The target is a bacterial CSD domain-containing protein.

Target sequence: MPTGRVKWFDPKKGYGFIIGEQGQDVFVHYSSIEGEGFRALKDGEVVSYDLVKGEKGDQARNVRRQPPGPQDSTAGSGDAGAGLSSPSS

Starting minibinder sequence: PKTAREVAEEIIRMLIKAGRYEFVMGLKRTLRYLKKRRYRDAYMVINSVPHFFAKALHAEGSDSPEDDRIMEAMVKLSAMVYELAENQ

Computed backbone of the complex, before any changes:
Amino acid sequence: MPTGRVKWFDPKKGYGFIIGEQGQDVFVHYSSIEGEGFRALKDGEVVSYDLVKGEKGDQARNVRRQPPGPQDSTAGSGDAGAGLSSPSS
Amino acid sequence: PKTAREVAEEIIRMLIKAGRYEFVMGLKRTLRYLKKRRYRDAYMVINSVPHFFAKALHAEGSDSPEDDRIMEAMVKLSAMVYELAENQ
């Protein structure tokens, strides 16, 4: 399940690039971004996606924004969710 | 509703008008495969074209409305060809 970091995304033009796991540029268009409302990405944002290889260049499909880690504090600042993605060590 | 072939031909005209000749061959290859109903082959070609077009525009610092229209048409074509390949 590939993940990558948004290199840049122009919300006016509706496209940009993800830096893939091997450091390669992966083209992303807003129509491939899943979810409601926000069909745009932020530079530096971590995303997961399906890698679609082309003859000479790659595209991303089914792009999903990864939520920020537990420091986003929506899951409760208490001891909730020990053992999930949040380190409680 | 326009066919994938009609969209490909339209993109070729837009590319020539914009002086983007280096991308015309990719579109012509896509069109050739479409005419042969070889949709997976067509997709392998067209799927790469928006990628390289975007890189060229970014490297040049281009902000042309004509180039934006071409990009949208290329993405639309890629999606149409993807559906054709999926249904084959």
């Amino acid at each position: 399940m590939p993940t990558g970091r948004v290199k840049w995304f122009d919300p006016k033009k509706g496209y940009g690039f993800i830096i893939g796991e091997q450091g390669q540029d992966v083209f992303v268009h807003y129509s491939s971004i899943e979810g409601e409302g926000f069909r745009a990405l932020k530079d530096g944002e971590v995303v997961s996606y399906d890698l679609v290889k082309g003859e000479k260049g790659d595209q991303a499909r089914n792009v999903r924004r990864q939520p920020p880690g537990p420091q986003d504090s929506t899951a409760g600042s208490g001891d909730a969710g020990a053992g999930l993605s949040s380190p409680s060590s | 509703p326009k066919t994938a072939r009609e969209v490909a031909e339209e993109i070729i005209r837009m590319l020539i008008k914009a002086g983007r000749y280096e991308f015309v061959m990719g579109l012509k290859r896509t069109l050739r495969y479409l005419k042969k109903r070889r949709y997976r082959d067509a997709y392998m070609v067209i799927n790469s074209v928006p990628h390289f077009f975007a890189k060229a525009l970014h490297a040049e610092g281009s902000d042309s409305p004509e180039d934006d229209r071409i990009m949208e048409a290329m993405v639309k074509l890629s999606a149409m060809v993807y559906e054709l390949a999926e249904n084959q």

Every structure and every effect on binding described here is computed, not measured.

The first mutant makes four changes to the binder, Y43I, F52Y, K55R and M71S, and ranks far worse than the starting design. Beforehand, Y43 rests on the target's V52, F52 on its K56 and G57, and M71 on its Y15 and F27, while K55 lies against target F17 and forms a salt bridge with D25. The mutant cannot be placed reliably on the target, and no single change can be blamed. The starting design remains the parent sequence, the one on which new changes are made.

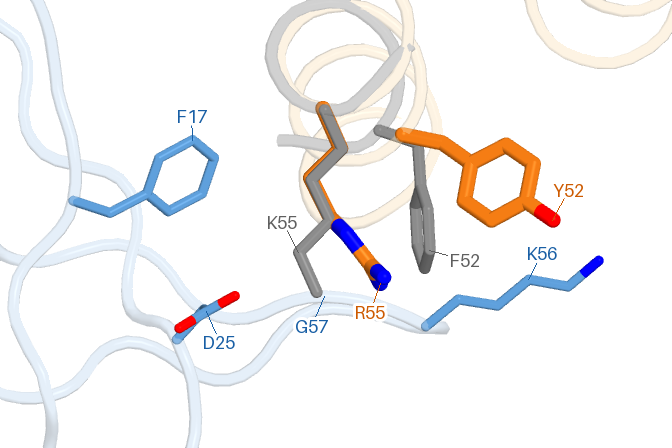
K55R and F52Y, overlaid on the parent's pose near target F17, D25, K56 and G57, with old side chains in gray, new ones in orange and target residues in blue. Only one of the repeated predictions is pictured each time, with dashes for its possible hydrogen bonds; only those that persist from model to model count as bonds in the text.

R29K, in the binder's second helix, is predicted to be harmless but no help. Lysine keeps the salt bridge that arginine makes with target E55, so either positive side chain seems to serve. Binder N47 loses a hydrogen bond to target Q59 at little apparent cost. The parent sequence keeps R29.

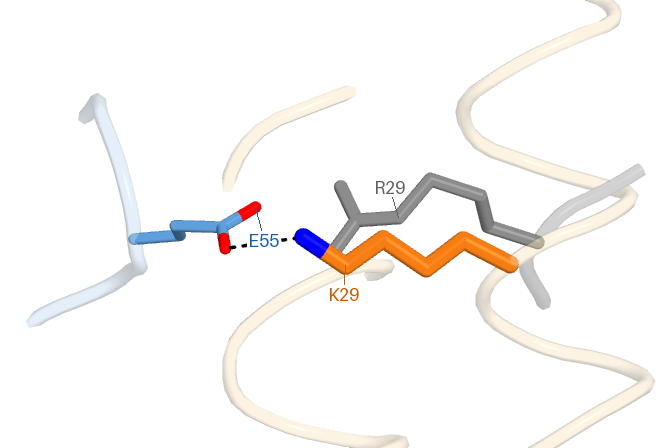
R29K beside target E55.

Changing the third helix with A54Y gives a mutant that ranks far worse. Alanine's methyl group sits against the target's aromatic Y15, F17 and F27, and with tyrosine there is no dependable model of the complex. The likely reason is space: the helix lies too close to these rings to admit another. Alanine stays.

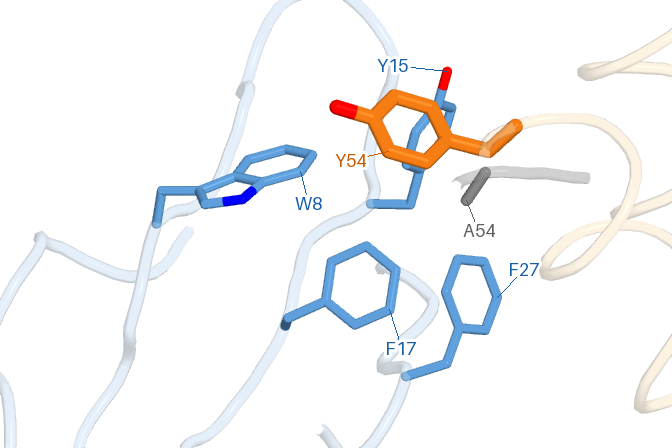
A54Y with target W8, Y15, F17 and F27.

D63L, in the loop after the third helix, leaves the ranking about where it was. Aspartate forms a salt bridge with target K13, which leucine only grazes. The backbone of binder S62 picks up a hydrogen bond to that same lysine, which may offset the loss. The change is not kept.

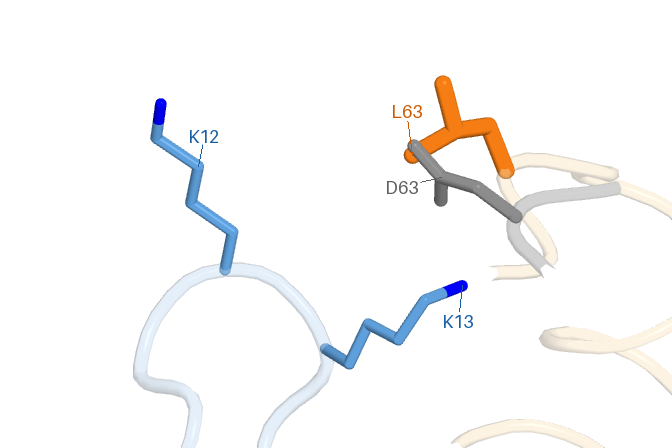
D63L near target K12 and K13.

With H51F, in the third helix, the mutant ranks level with the parent sequence and is set aside. Both rings lie against target F17, D25, F27 and G57, but phenylalanine lacks histidine's hydrogen bond to the backbone of target D58. Binder K55 also ends up near the like-charged target K7. Having a ring in this spot appears to matter more than the hydrogen bond.

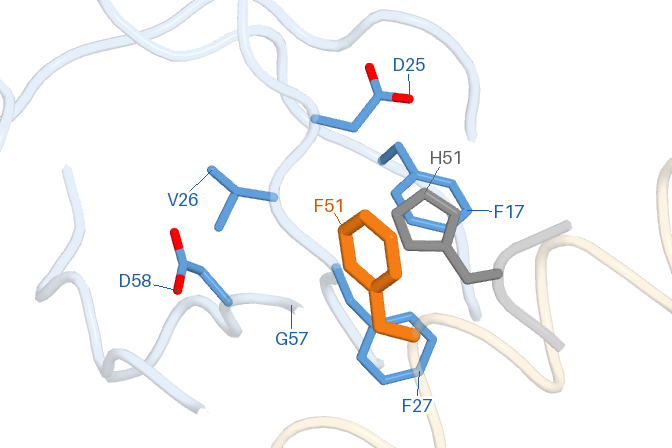
H51F among target F17, D25, F27, G57 and D58.

S48P, about a turn earlier in that helix, is predicted to be very harmful. Serine hydrogen-bonds to the backbone of target E55, K56 and G57, whereas proline only brushes G57 and Q59. The damage spreads: binder R29 loses its salt bridge to target E55, and binder M44 and N47 lose their packing against target G54 and Q59, respectively. Proline cannot donate a hydrogen bond and tends to distort helices, so it probably disturbs the fit along this stretch of the target. Serine is retained.

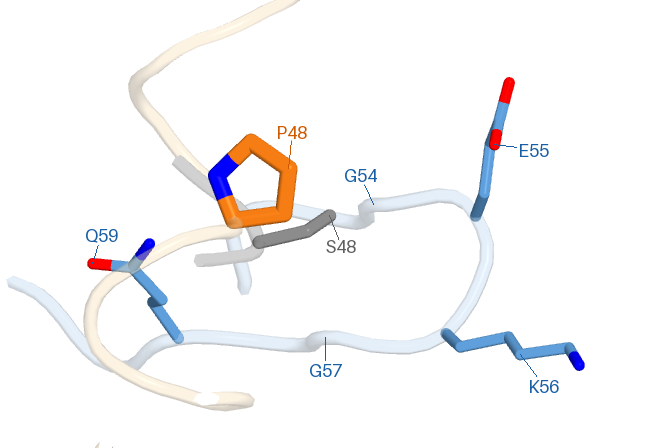
S48P alongside target G54, E55, K56, G57 and Q59.

F52N, also in the third helix, ranks better. Phenylalanine simply leans on target K56 and G57, while asparagine makes a hydrogen bond to the K56 backbone. Loops often leave backbone groups exposed, and this one seems to reward a side chain that can pair with them. F52N becomes part of the parent sequence.

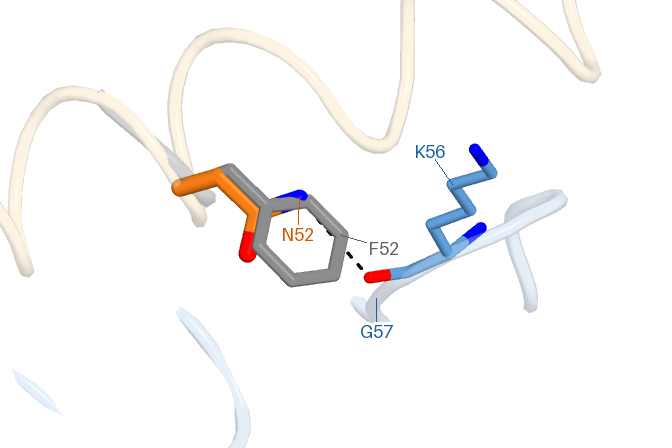
F52N next to target K56 and G57.

Together, K17R, H51Y, D68M and Y82L are predicted to be helpful, and all four are carried forward. Binder position 17, in the first helix, has no lasting contact with the target before or after. Y51 covers target F17, D25, F27 and G57 as histidine does, without the hydrogen bond to D58. In the fourth helix, M68 trades a salt bridge with target K13 for packing against K13 and Y15, and L82 takes over tyrosine's contact with target R61.

The neighbors adjust too. Binder H58 gains a backbone hydrogen bond to target Y15, and binder K55 approaches target K7. Binder N47 now packs against target V52, but gives up hydrogen bonds to V52 and Q59 and its packing on Q59. Methionine's nonpolar contact is a plausible source of the gain, though none of these changes is tested alone.

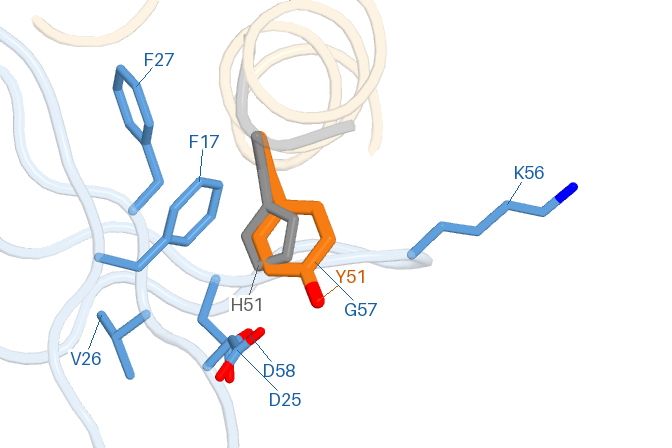
H51Y surrounded by target F17, D25, F27, G57 and D58.

Y43L, in the third helix, ranks better than this new parent sequence and is adopted. Leucine rests on target V52 just as tyrosine does, so the differences lie nearby. Binder M44 adds contact with target E55, and binder N47 recovers its hydrogen bonds to the target's V52 backbone and Q59. Farther off, binder H58 loses its bond to target Y15, and binder M71 its contact with target H29. The smaller side chain may let this end of the helix settle more comfortably against the target's strands.

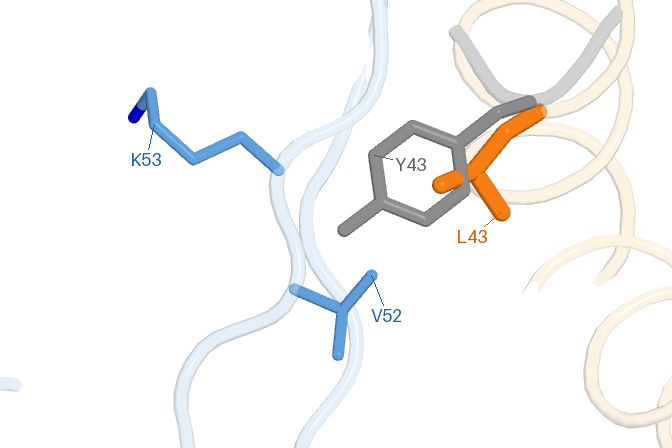
Y43L beside target V52 and K53.

Farther along the same helix, L57E is predicted to be harmful. Leucine hardly reaches target Y15, while glutamate packs against K13 and Y15, with a salt bridge to the former and a hydrogen bond to the latter. Those gains do not explain the result. However, binder M68 loses its contact with target Y15, and this, or the cost of partly burying a charge, may outweigh them. Leucine stays.

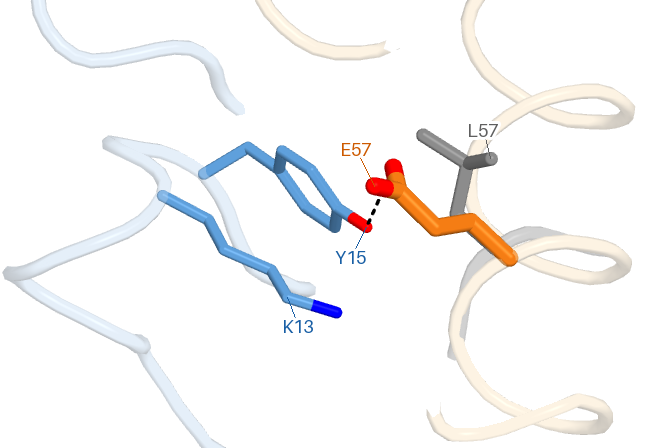
L57E with target K13 and Y15.

M44F, in the third helix, makes no real difference to the ranking and is not taken up. Either residue lies against target G54 and E55 and makes a backbone-to-backbone hydrogen bond with E55. That bond needs no particular side chain, which may be why the swap is tolerated.

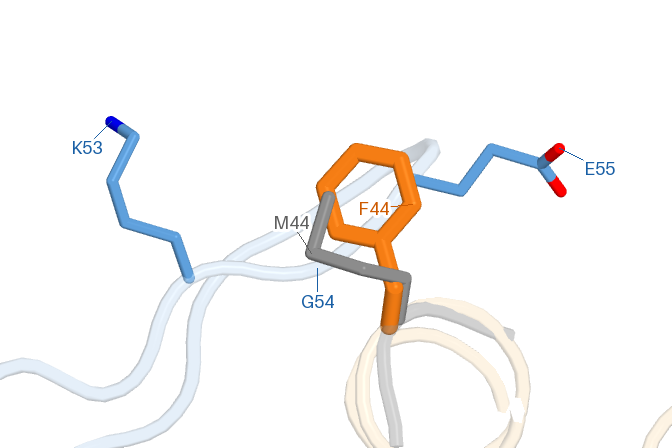
M44F near target K53, G54 and E55.

A mutant combining A54Q and L57F in the third helix with M68H and A79M in the fourth ranks far worse and is dropped. In the parent sequence, A54 nestles against target Y15, F17 and F27, and M68 against target K13 and Y15, while L57 and A79 only skim target Y15 and R61, respectively. No trustworthy bound arrangement emerges for the mutant. Crowding at position 54 would fit the A54Y result, but the other changes could also contribute.

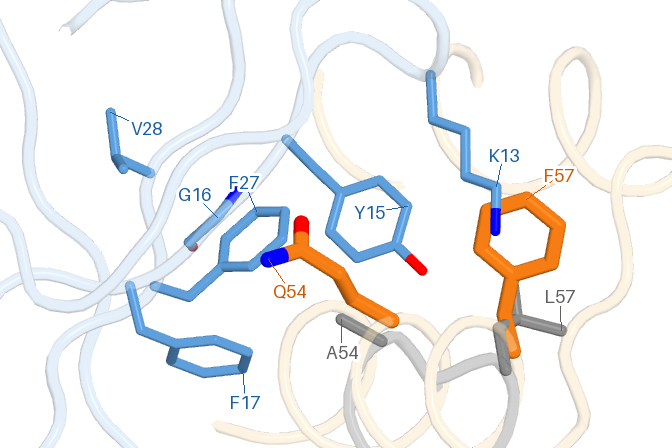
A54Q and L57F, overlaid on the parent's pose near target K13, Y15, F17 and F27.

The third-helix change N52W is predicted to be harmless, with no gain. Tryptophan is far larger than asparagine, yet it too hydrogen-bonds to the backbone of target K56. The original phenylalanine lacks that bond, which suggests that the bond counts for more here than size. The parent sequence keeps N52.

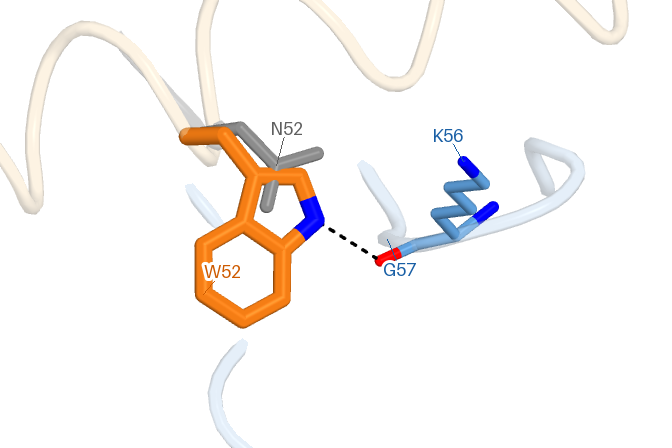
N52W next to target K56 and G57.

A54Y, made this time in the current parent sequence, ranks far worse. Alanine's close fit against target Y15, F17 and F27 again gives way to a complex that cannot be modelled with confidence. The changes accepted in between apparently open no extra room, and A54 remains.

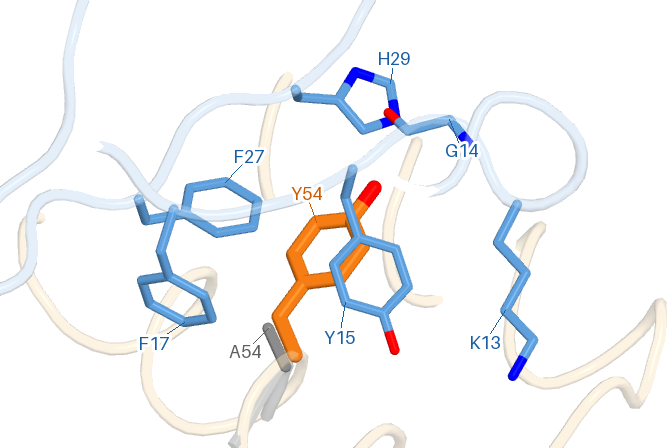
A54Y, overlaid on the parent's pose among target Y15, F17, F27 and H29.

In the fourth helix, M68Y ranks worse and is discarded. Methionine touches both K13 and Y15 on the target, but tyrosine keeps only K13. A flexible chain may reach Y15 where a rigid ring cannot. The same contact disappears with L57E, which strengthens the suspicion that it matters.

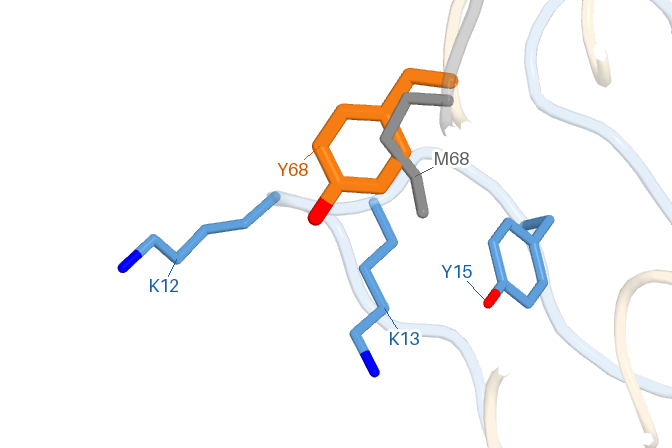
M68Y beside target K12, K13 and Y15.

V75Y, also in the fourth helix, is predicted to be harmful. Valine sits on target F27 and H29. Tyrosine leaves F27, lying instead against H29 and S31 and hydrogen-bonding to S32. Meanwhile, binder N47 gains packing on target Q59 but loses its hydrogen bond to the V52 backbone. The new polar contact seems a poor exchange for a compact nonpolar fit on F27, and valine stays.

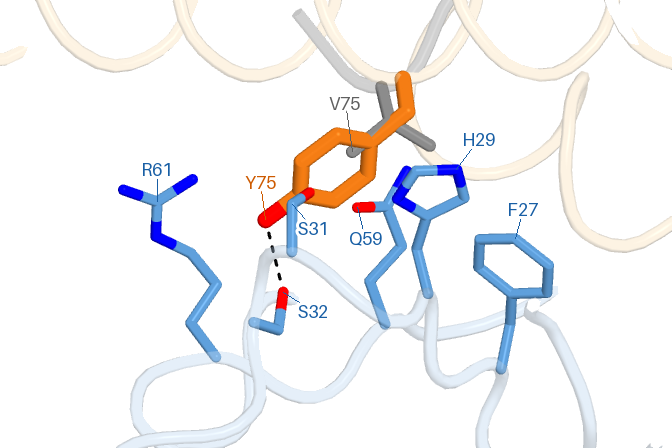
V75Y with target F27, H29, S31 and S32.

The best design overall is the parent sequence carrying K17R, Y43L, H51Y, F52N, D68M and Y82L. It ranks far better than the starting design, and its interface is predicted with confidence.

Final minibinder sequence: PKTAREVAEEIIRMLIRAGRYEFVMGLKRTLRYLKKRRYRDALMVINSVPYNFAKALHAEGSDSPEDMRIMEAMVKLSAMVLELAENQ

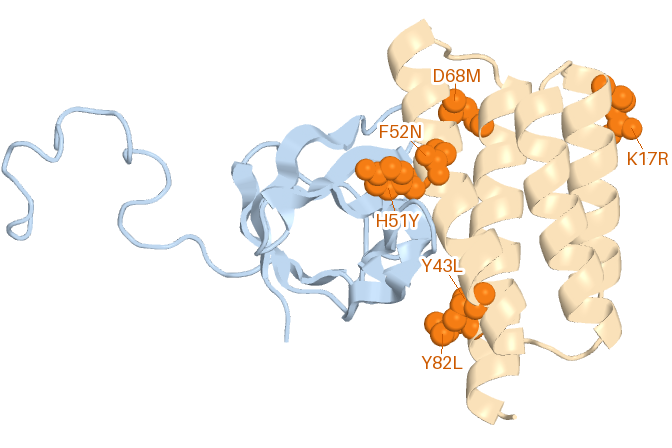
The whole final complex, with the target in pale blue, the binder in pale orange and the side chains that differ from the start as orange spheres.

The predictions favor a binder whose third and fourth helices closely cover the target's aromatic Y15, F17 and F27. On the binder, that means a tiny alanine at 54, a ring at 51 and a compact valine at 75, with P50 and M71 filling in and a flexible methionine at 68 reaching target K13 and Y15. Alongside, binder H58 rests on target W8 and binder K55 pairs with target D25, though neither is tested alone.

Along the target's stretch from V52 to Q59, the predictions favor leucine over tyrosine at binder position 43, serine over proline at 48, and a side chain at 52 that can hydrogen-bond to the target's K56 backbone. Binder N47 supplies further hydrogen bonds, position 44 accepts methionine or phenylalanine, and either arginine or lysine at 29 can pair with target E55.

What the predictions disfavor in the binder is, above all, bulk at 54 and proline at 48. Tyrosine at 68 or 75 and glutamate at 57 also rank worse, and each costs an existing contact with one of the target's aromatic rings, even where it adds a polar bond.